# Fitting a helical minibinder to a carboxypeptidase-related protein

A protein surface that mixes hydrocarbon, polar groups and charges poses a chemical problem: a binder must cover the nonpolar parts without crowding them or leaving buried polar atoms unpaired. Our target is a D-alanyl-D-alanine carboxypeptidase-related protein from Alteromonadales, and its partner is a 93-residue minibinder. All structures and binding outcomes here are computed, and none has been checked by experiment.

Target sequence: MHPAAAKAFAAMQHQAAKAGIKLAVTSGYRSFERQLAIWNAKATGKRPLLDAKGQPLDGSSLDADKLIDTILLWSALPGCSRHHWGTDLDVFDAARIEKDALKLEAWEYAKDGPCHALANWLIESGEAFGFFLPYQAGKSGVSPEPWHISFAPAAQFAINQFDTNLLRSVIAASDMALKDTVLLRLDTLVERYVRHFAAPSFTFDELDLRHE

Starting binder: MSRLERFLRRLRRKLRRKEEEDPDEDEETRRLRRSLRRLVERQASVFDAVYREHGSEDDAEIMDLFYDGFAALVDDFLEEMRTGDTAFSRALR

Each trial changes the running best, which is initially the starting binder.

## 1. Gly69Glu + Ser89Ile

Binder Gly69, in helix 3, grazes target Ala4 and Lys7, while Ser89, in helix 4, just reaches target Leu166. The affinity prediction is a steep decline from the running best. The variant cannot be placed reliably on the target and is dropped. Glutamate may not fit where glycine sits, but the two changes cannot be separated.

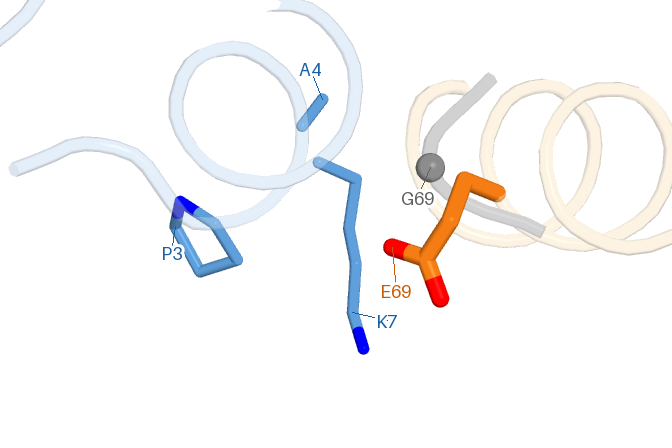
Gly69Glu, with the old side chain gray, the new one orange, and target Pro3, Ala4 and Lys7 blue. The close-ups each come from a single predicted structure, whose polar contacts are dashed; the text follows the consensus of the predictions, so the two can differ.

## 2. Val50Tyr + Ile62Val

Binder Val50, in helix 2, rests on target Ala128, and Ile62, in helix 3, on target Ala11 and His14. Introduced together, the changes greatly improve predicted affinity, and both carry forward.

Tyr50 spans target Gln15, Ser125, Ala128 and Phe129, while Val62 keeps isoleucine's partners. Binder Ser56 gains a hydrogen bond to target Lys18, although polar links to target Asp208 are lost. The ring's broader coverage plausibly explains the gain, but it is not tested alone.

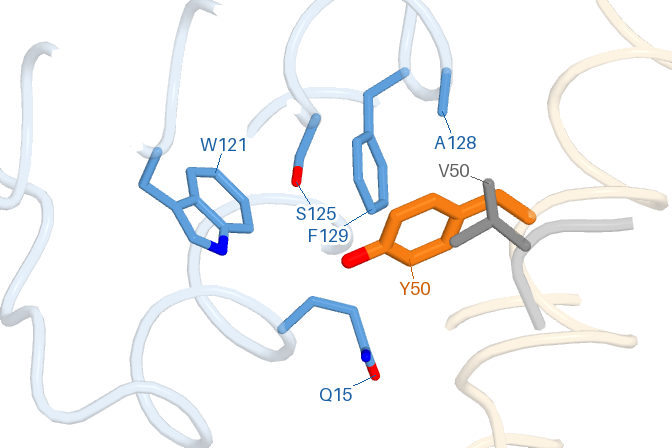
Val50Tyr with target Gln15, Trp121, Ser125, Ala128 and Phe129.

## 3. Val62Trp + Gly69Leu

In helix 3, binder Val62 contacts target Ala11 and His14, and Gly69 skims target Ala4 and Lys7. The resulting variant is predicted to bind far more loosely than the running best, which stays.

Trp62 adds target Ala10, and Leu69 meets target Ala4, Lys7 and Ala8, but binder Leu65 loses target Lys7. Added bulk at either position may unseat the helix despite the new contacts.

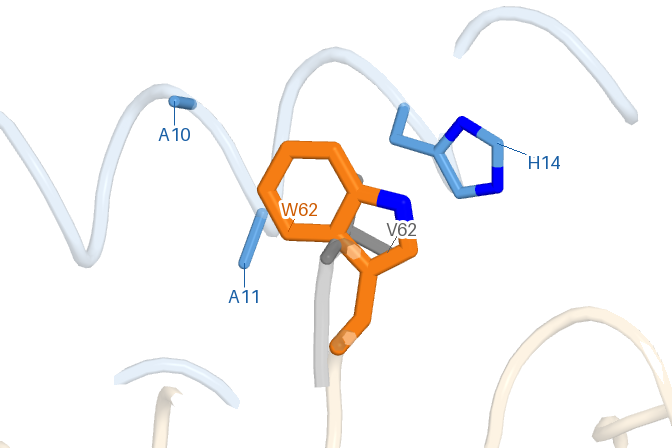
Val62Trp beside target Ala10, Ala11 and His14.

## 4. Arg42Val

Binder Arg42, in helix 2, lies against target Phe202. The computed reading is a probable large loss of affinity, so arginine stays. No dependable bound arrangement emerges. Arginine's long chain and flat guanidinium can cover an aromatic ring, whereas valine may fall short and is also less suited to a helix.

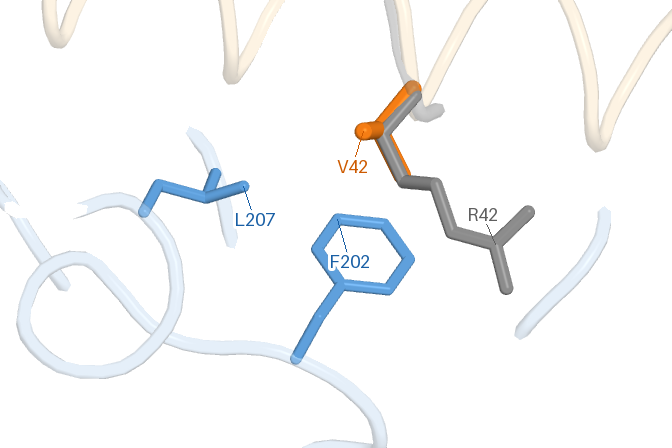
Arg42Val, overlaid on the earlier design's pose, with target Phe202 and Leu207.

## 5. Tyr51Met + Val62Ile

Binder Tyr51, in helix 2, touches target Phe129 and hydrogen-bonds to target Gln15. Val62 sits on target Ala11 and His14. The prediction is an improvement in affinity over the running best, and both changes are kept.

Met51 rests against target Gln15, which gains a hydrogen bond from binder Asp59, and the restored Ile62 keeps the same partners. Flexible methionine may free the glutamine to pair differently, or isoleucine may fill its space better.

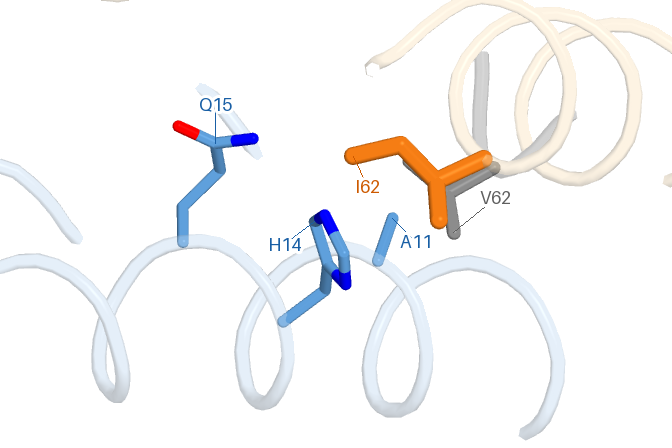
Val62Ile with target Ala11, His14 and Gln15.

## 6. Met51Leu + Phe88Tyr

Binder Met51 contacts target Gln15, while Phe88, in helix 4, lies on target Phe162, Asp163 and Leu166. Together, the changes leave predicted affinity about the same, and neither is kept.

Leu51 only brushes target Gln15 and Phe129, and Tyr88 contacts target Trp85 and Phe162. Binder Ser56 gains hydrogen bonds as Asp59 loses them, so the effects may cancel.

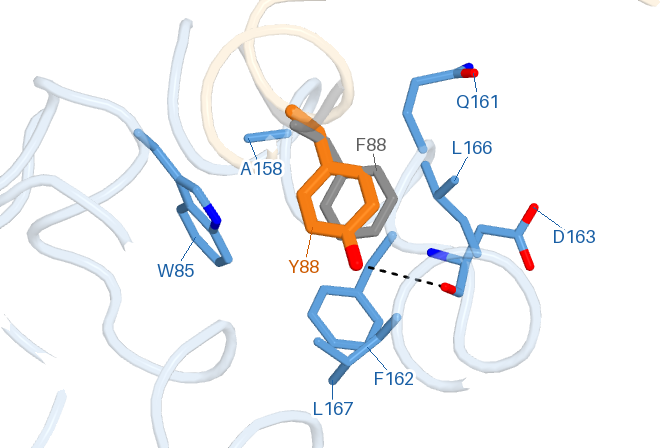
Phe88Tyr among target Trp85, Phe162, Asp163 and Leu166.

## 7. Phe70Leu

Binder Phe70, in helix 3, presses against target Phe151 and Pro153. The leucine variant is predicted to bind more tightly than the running best and replaces it.

Leu70 itself makes only faint contact with target Phe151. Among several shifts nearby, binder Leu36 moves from target Phe204 to Phe157, and binder Gln43 and Leu73 gain target Pro153 and Ala154, respectively. A smaller side chain may let its neighbours settle better.

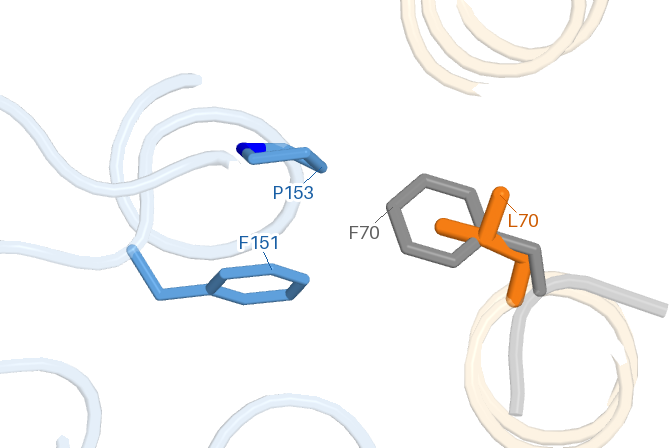
Phe70Leu beside target Phe151 and Pro153.

## 8. Arg38Asn

Binder Arg38, in helix 2, touches target Leu207 and His211 and hydrogen-bonds to that leucine's backbone. The modelling suggests no real difference in affinity, so arginine stays. Asn38 loses the packing but preserves the hydrogen bond, which suggests that the long side chain adds little.

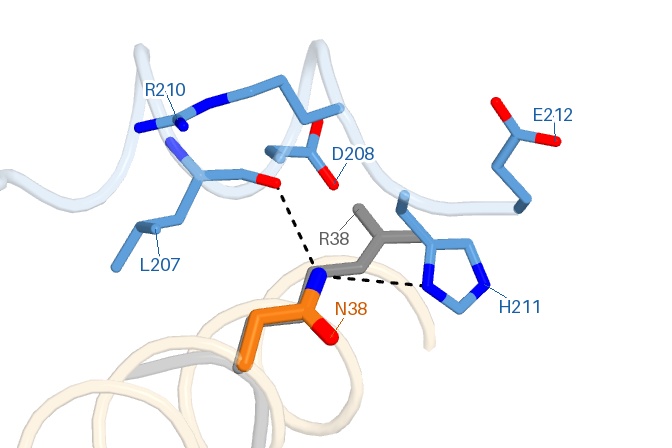
Arg38Asn near target Leu207, Asp208 and His211.

## 9. Leu39Ile

Binder Leu39, in helix 2, nestles among target Pro153, Phe202, Phe204 and Leu207. Predicted affinity shows no real departure from the running best, which stands. Ile39 trades target Phe202 for Phe157 and keeps the rest. This hydrophobic patch seems broad enough for either branching pattern.

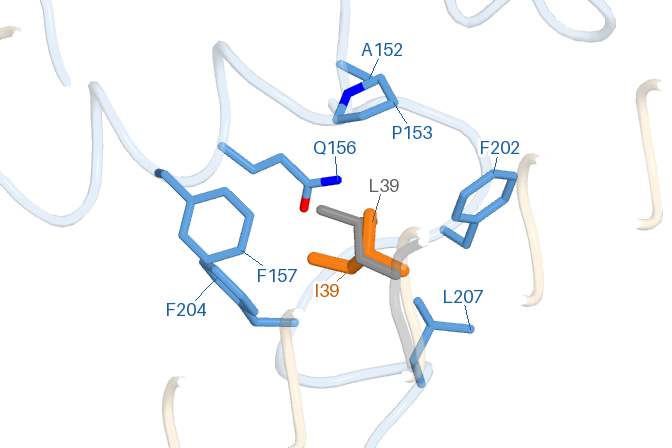
Leu39Ile among target Pro153, Phe157, Phe202, Phe204 and Leu207.

## 10. Ala87Lys

Binder Ala87, in helix 4, scarcely reaches target Gln161. With lysine introduced, expected affinity is conserved, and the change is set aside. Lys87 extends to target His2, but restraining so flexible a chain may cost as much as the contact returns.

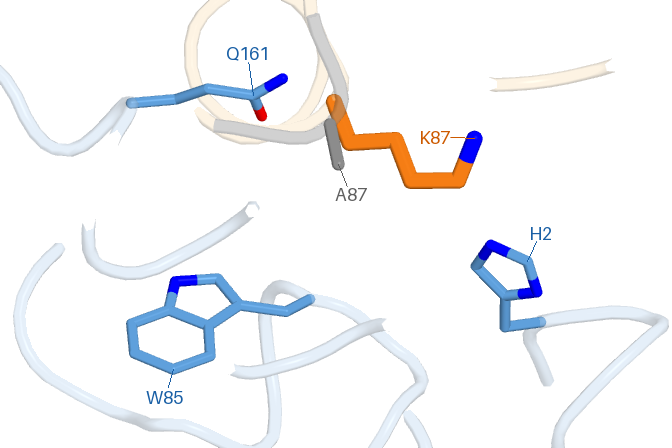
Ala87Lys with target His2, Trp85 and Gln161.

## 11. Val46Thr

Binder Val46, in helix 2, contacts target Ala128 and Phe202. The variant is modelled to bind about as tightly as the running best, so valine remains. Thr46 only grazes those residues and target Glu127. Its similar shape may be enough, even with a hydroxyl replacing a methyl.

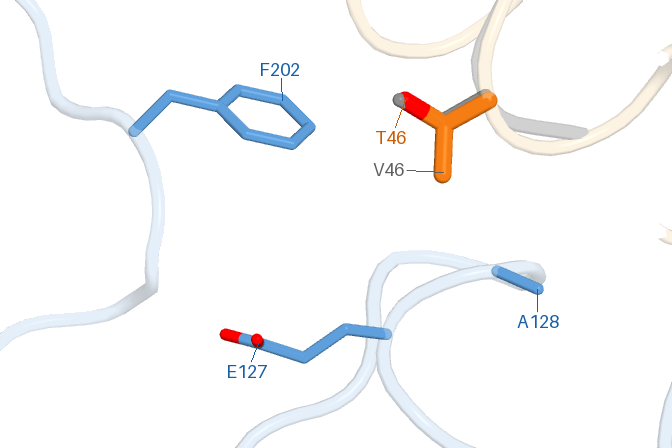
Val46Thr beside target Glu127, Ala128 and Phe202.

## 12. Ile62Glu

Binder Ile62 lies against target Ala11 and His14. By the prediction, glutamate probably makes no real difference to affinity, and it is not adopted. Glu62 keeps both contacts, perhaps packing with its methylene groups while its charge remains in water.

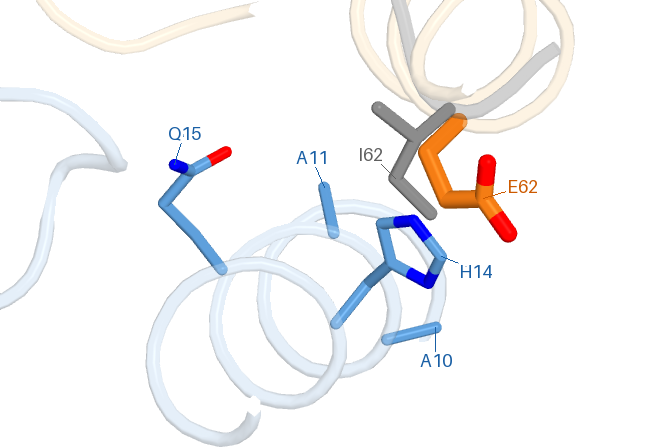
Ile62Glu with target Ala10, Ala11, His14 and Gln15.

## 13. Ile62Phe + Phe88His

Binder Ile62 touches target Ala11 and His14, and Phe88 covers target Gln161, Phe162, Asp163 and Leu166. Computed affinity stays level with the running best, and neither change is retained.

Phe62 adds target Ala10. His88 loses target Leu166 but hydrogen-bonds to the backbone of target Asp163, while binder Asp58 forms a salt bridge with target Lys18. Polar gains may offset lost packing.

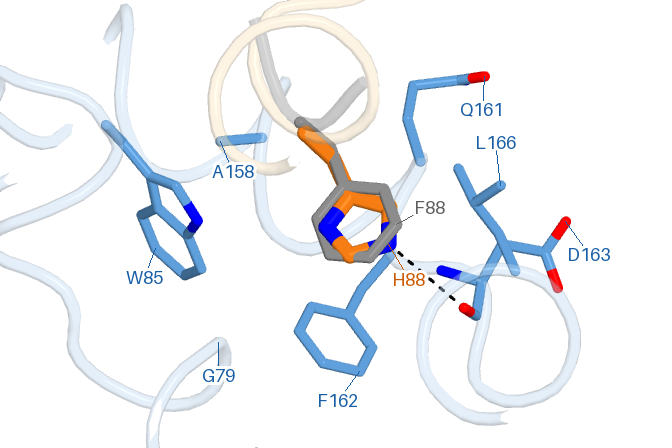
Phe88His among target Gln161, Phe162, Asp163 and Leu166.

## 14. Arg31Asn + Phe88Ile

Binder Arg31, in helix 2, forms a salt bridge with target Asp208, and Phe88 occupies the patch around target Phe162. Introduced together, the changes conserve predicted affinity and are not carried forward.

Asn31 has no lasting target contact, while Ile88 meets target Trp85, Ala158, Gln161 and Phe162. The salt bridge appears dispensable in this combination, possibly because water competes for both charges.

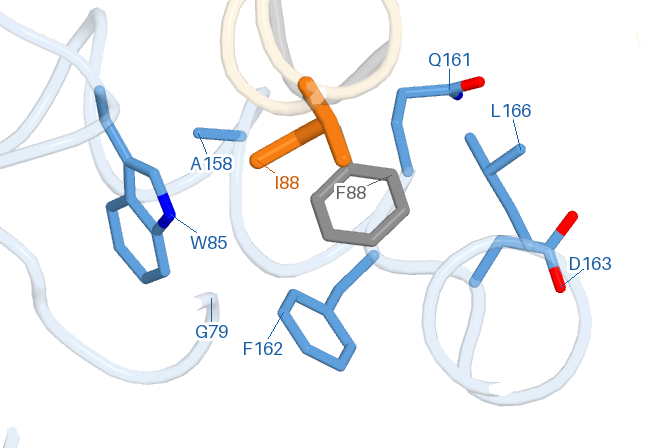
Phe88Ile with target Trp85, Ala158, Gln161 and Phe162.

## 15. Ser89Ala

Binder Ser89 makes glancing contact with target Leu166. The alanine variant is expected to bind about as tightly as the running best, which is retained. Ala89 touches the same residue just as lightly, suggesting that the hydroxyl contributes little.

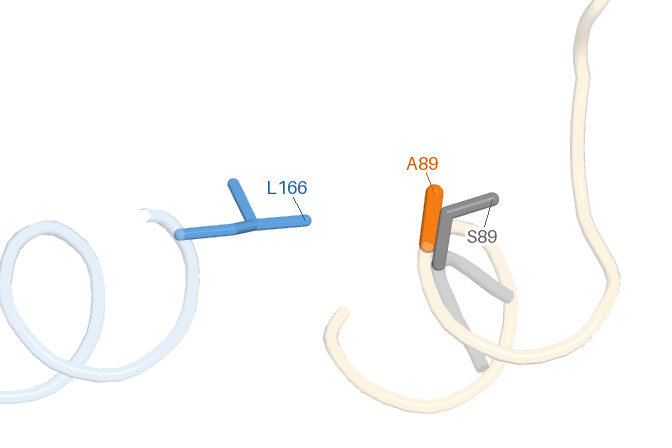
Ser89Ala beside target Leu166.

## 16. Gln43Asp + Tyr50Ile

In helix 2, binder Gln43 hydrogen-bonds to the backbone of target Glu127 and Ala128 and touches target Pro153 and Phe202. Tyr50 hydrogen-bonds to target Ser125 and covers target Ala128 and Phe129. The modelling points to a large loss of affinity, and both changes are discarded.

The variant has no trustworthy placement on the target. Aspartate is shorter than glutamine and lacks its hydrogen-bond donor, while isoleucine lacks tyrosine's reach and hydroxyl. Either or both could be responsible.

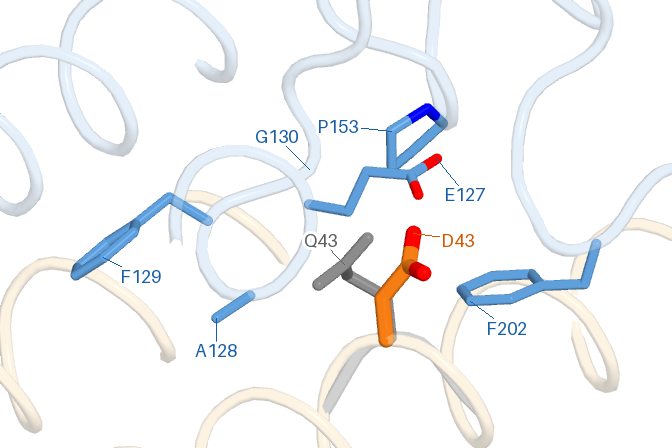
Gln43Asp, overlaid on the earlier design's pose, with target Glu127, Ala128, Pro153 and Phe202.

## 17. Leu39Met + Phe66Tyr

Binder Leu39 contacts target Pro153, Phe202, Phe204 and Leu207, while Phe66, in helix 3, contacts target Ala8, Ala11 and Phe129. The affinity prediction shows no clear departure from the running best, which stays.

Met39 retains only target Pro153 and Phe204. Tyr66 loses target Ala11 but hydrogen-bonds to the backbone of target Phe129, perhaps compensating for the reduced packing.

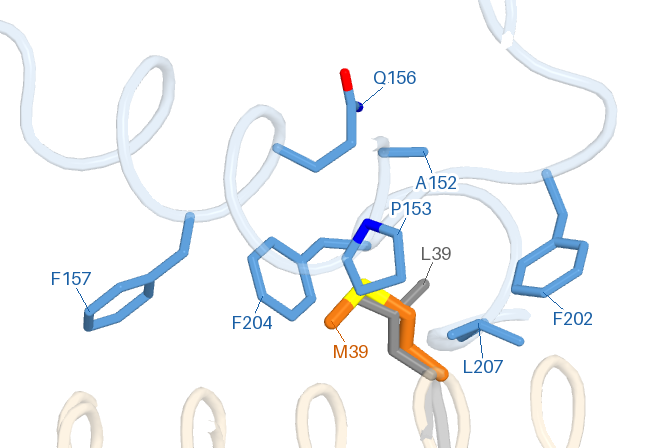
Leu39Met among target Pro153, Phe202, Phe204 and Leu207.

## 18. Phe88Tyr

Binder Phe88, resting on target Gln161, Phe162, Asp163 and Leu166, now changes alone. Tyrosine gives a predicted affinity that is essentially conserved, so phenylalanine remains. Tyr88 keeps target Phe162 and hydrogen-bonds to the backbone of target Gly79, apparently an even exchange of packing for a polar contact.

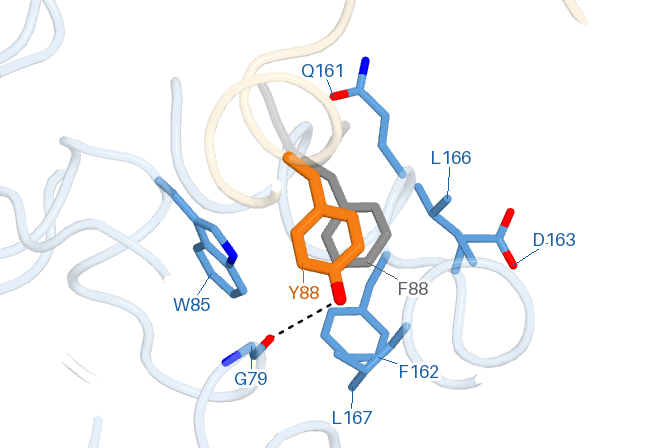
Phe88Tyr with target Gly79, Gln161, Phe162, Asp163 and Leu166.

## What this target wants from a binder

The overall best comes from trial 7 and is predicted to bind far better than the start. It carries Val50Tyr + Tyr51Met + Phe70Leu, with position 62 back at isoleucine.

Final binder: MSRLERFLRRLRRKLRRKEEEDPDEDEETRRLRRSLRRLVERQASVFDAYMREHGSEDDAEIMDLFYDGLAALVDDFLEEMRTGDTAFSRALR

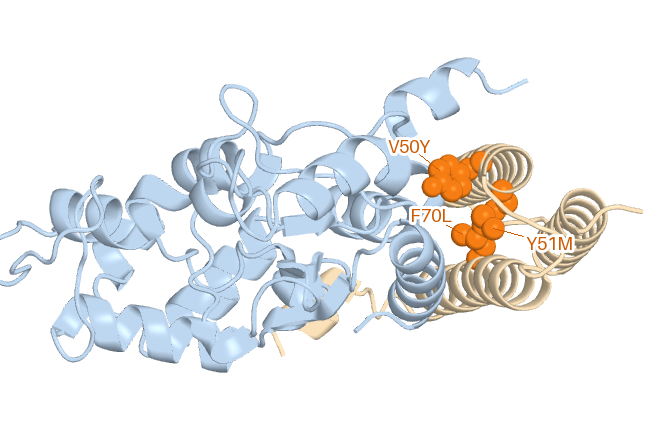
The final complex, with the target pale blue, the binder pale orange, and side chains that differ from the start as orange spheres.

The predictions favor a broad hydrophobic face supported by hydrogen bonds. On binder helix 2, that means a nonpolar residue at 39, arginine at 42 against target Phe202, glutamine at 43 bonded to the target backbone, and tyrosine at 50 across target Ala128 and Phe129, with methionine at 51. The evidence for the last three comes only from paired changes.

On helix 3, binder Phe66, Leu73 and Phe77 supply packing, and leucine is favored over phenylalanine at 70. Helix 4 adds Leu92 and position 88, which accepts several rings or isoleucine. Position 62 is similarly permissive, and extra hydrogen bonds at 66 or 88 bring no clear predicted benefit in the variants tried.

The predictions argue against valine at binder position 42 and against Gln43Asp + Tyr50Ile. They also favor keeping Gly69, since both variants that enlarge it fare much worse, although the accompanying Ser89Ile or Val62Trp may share the blame.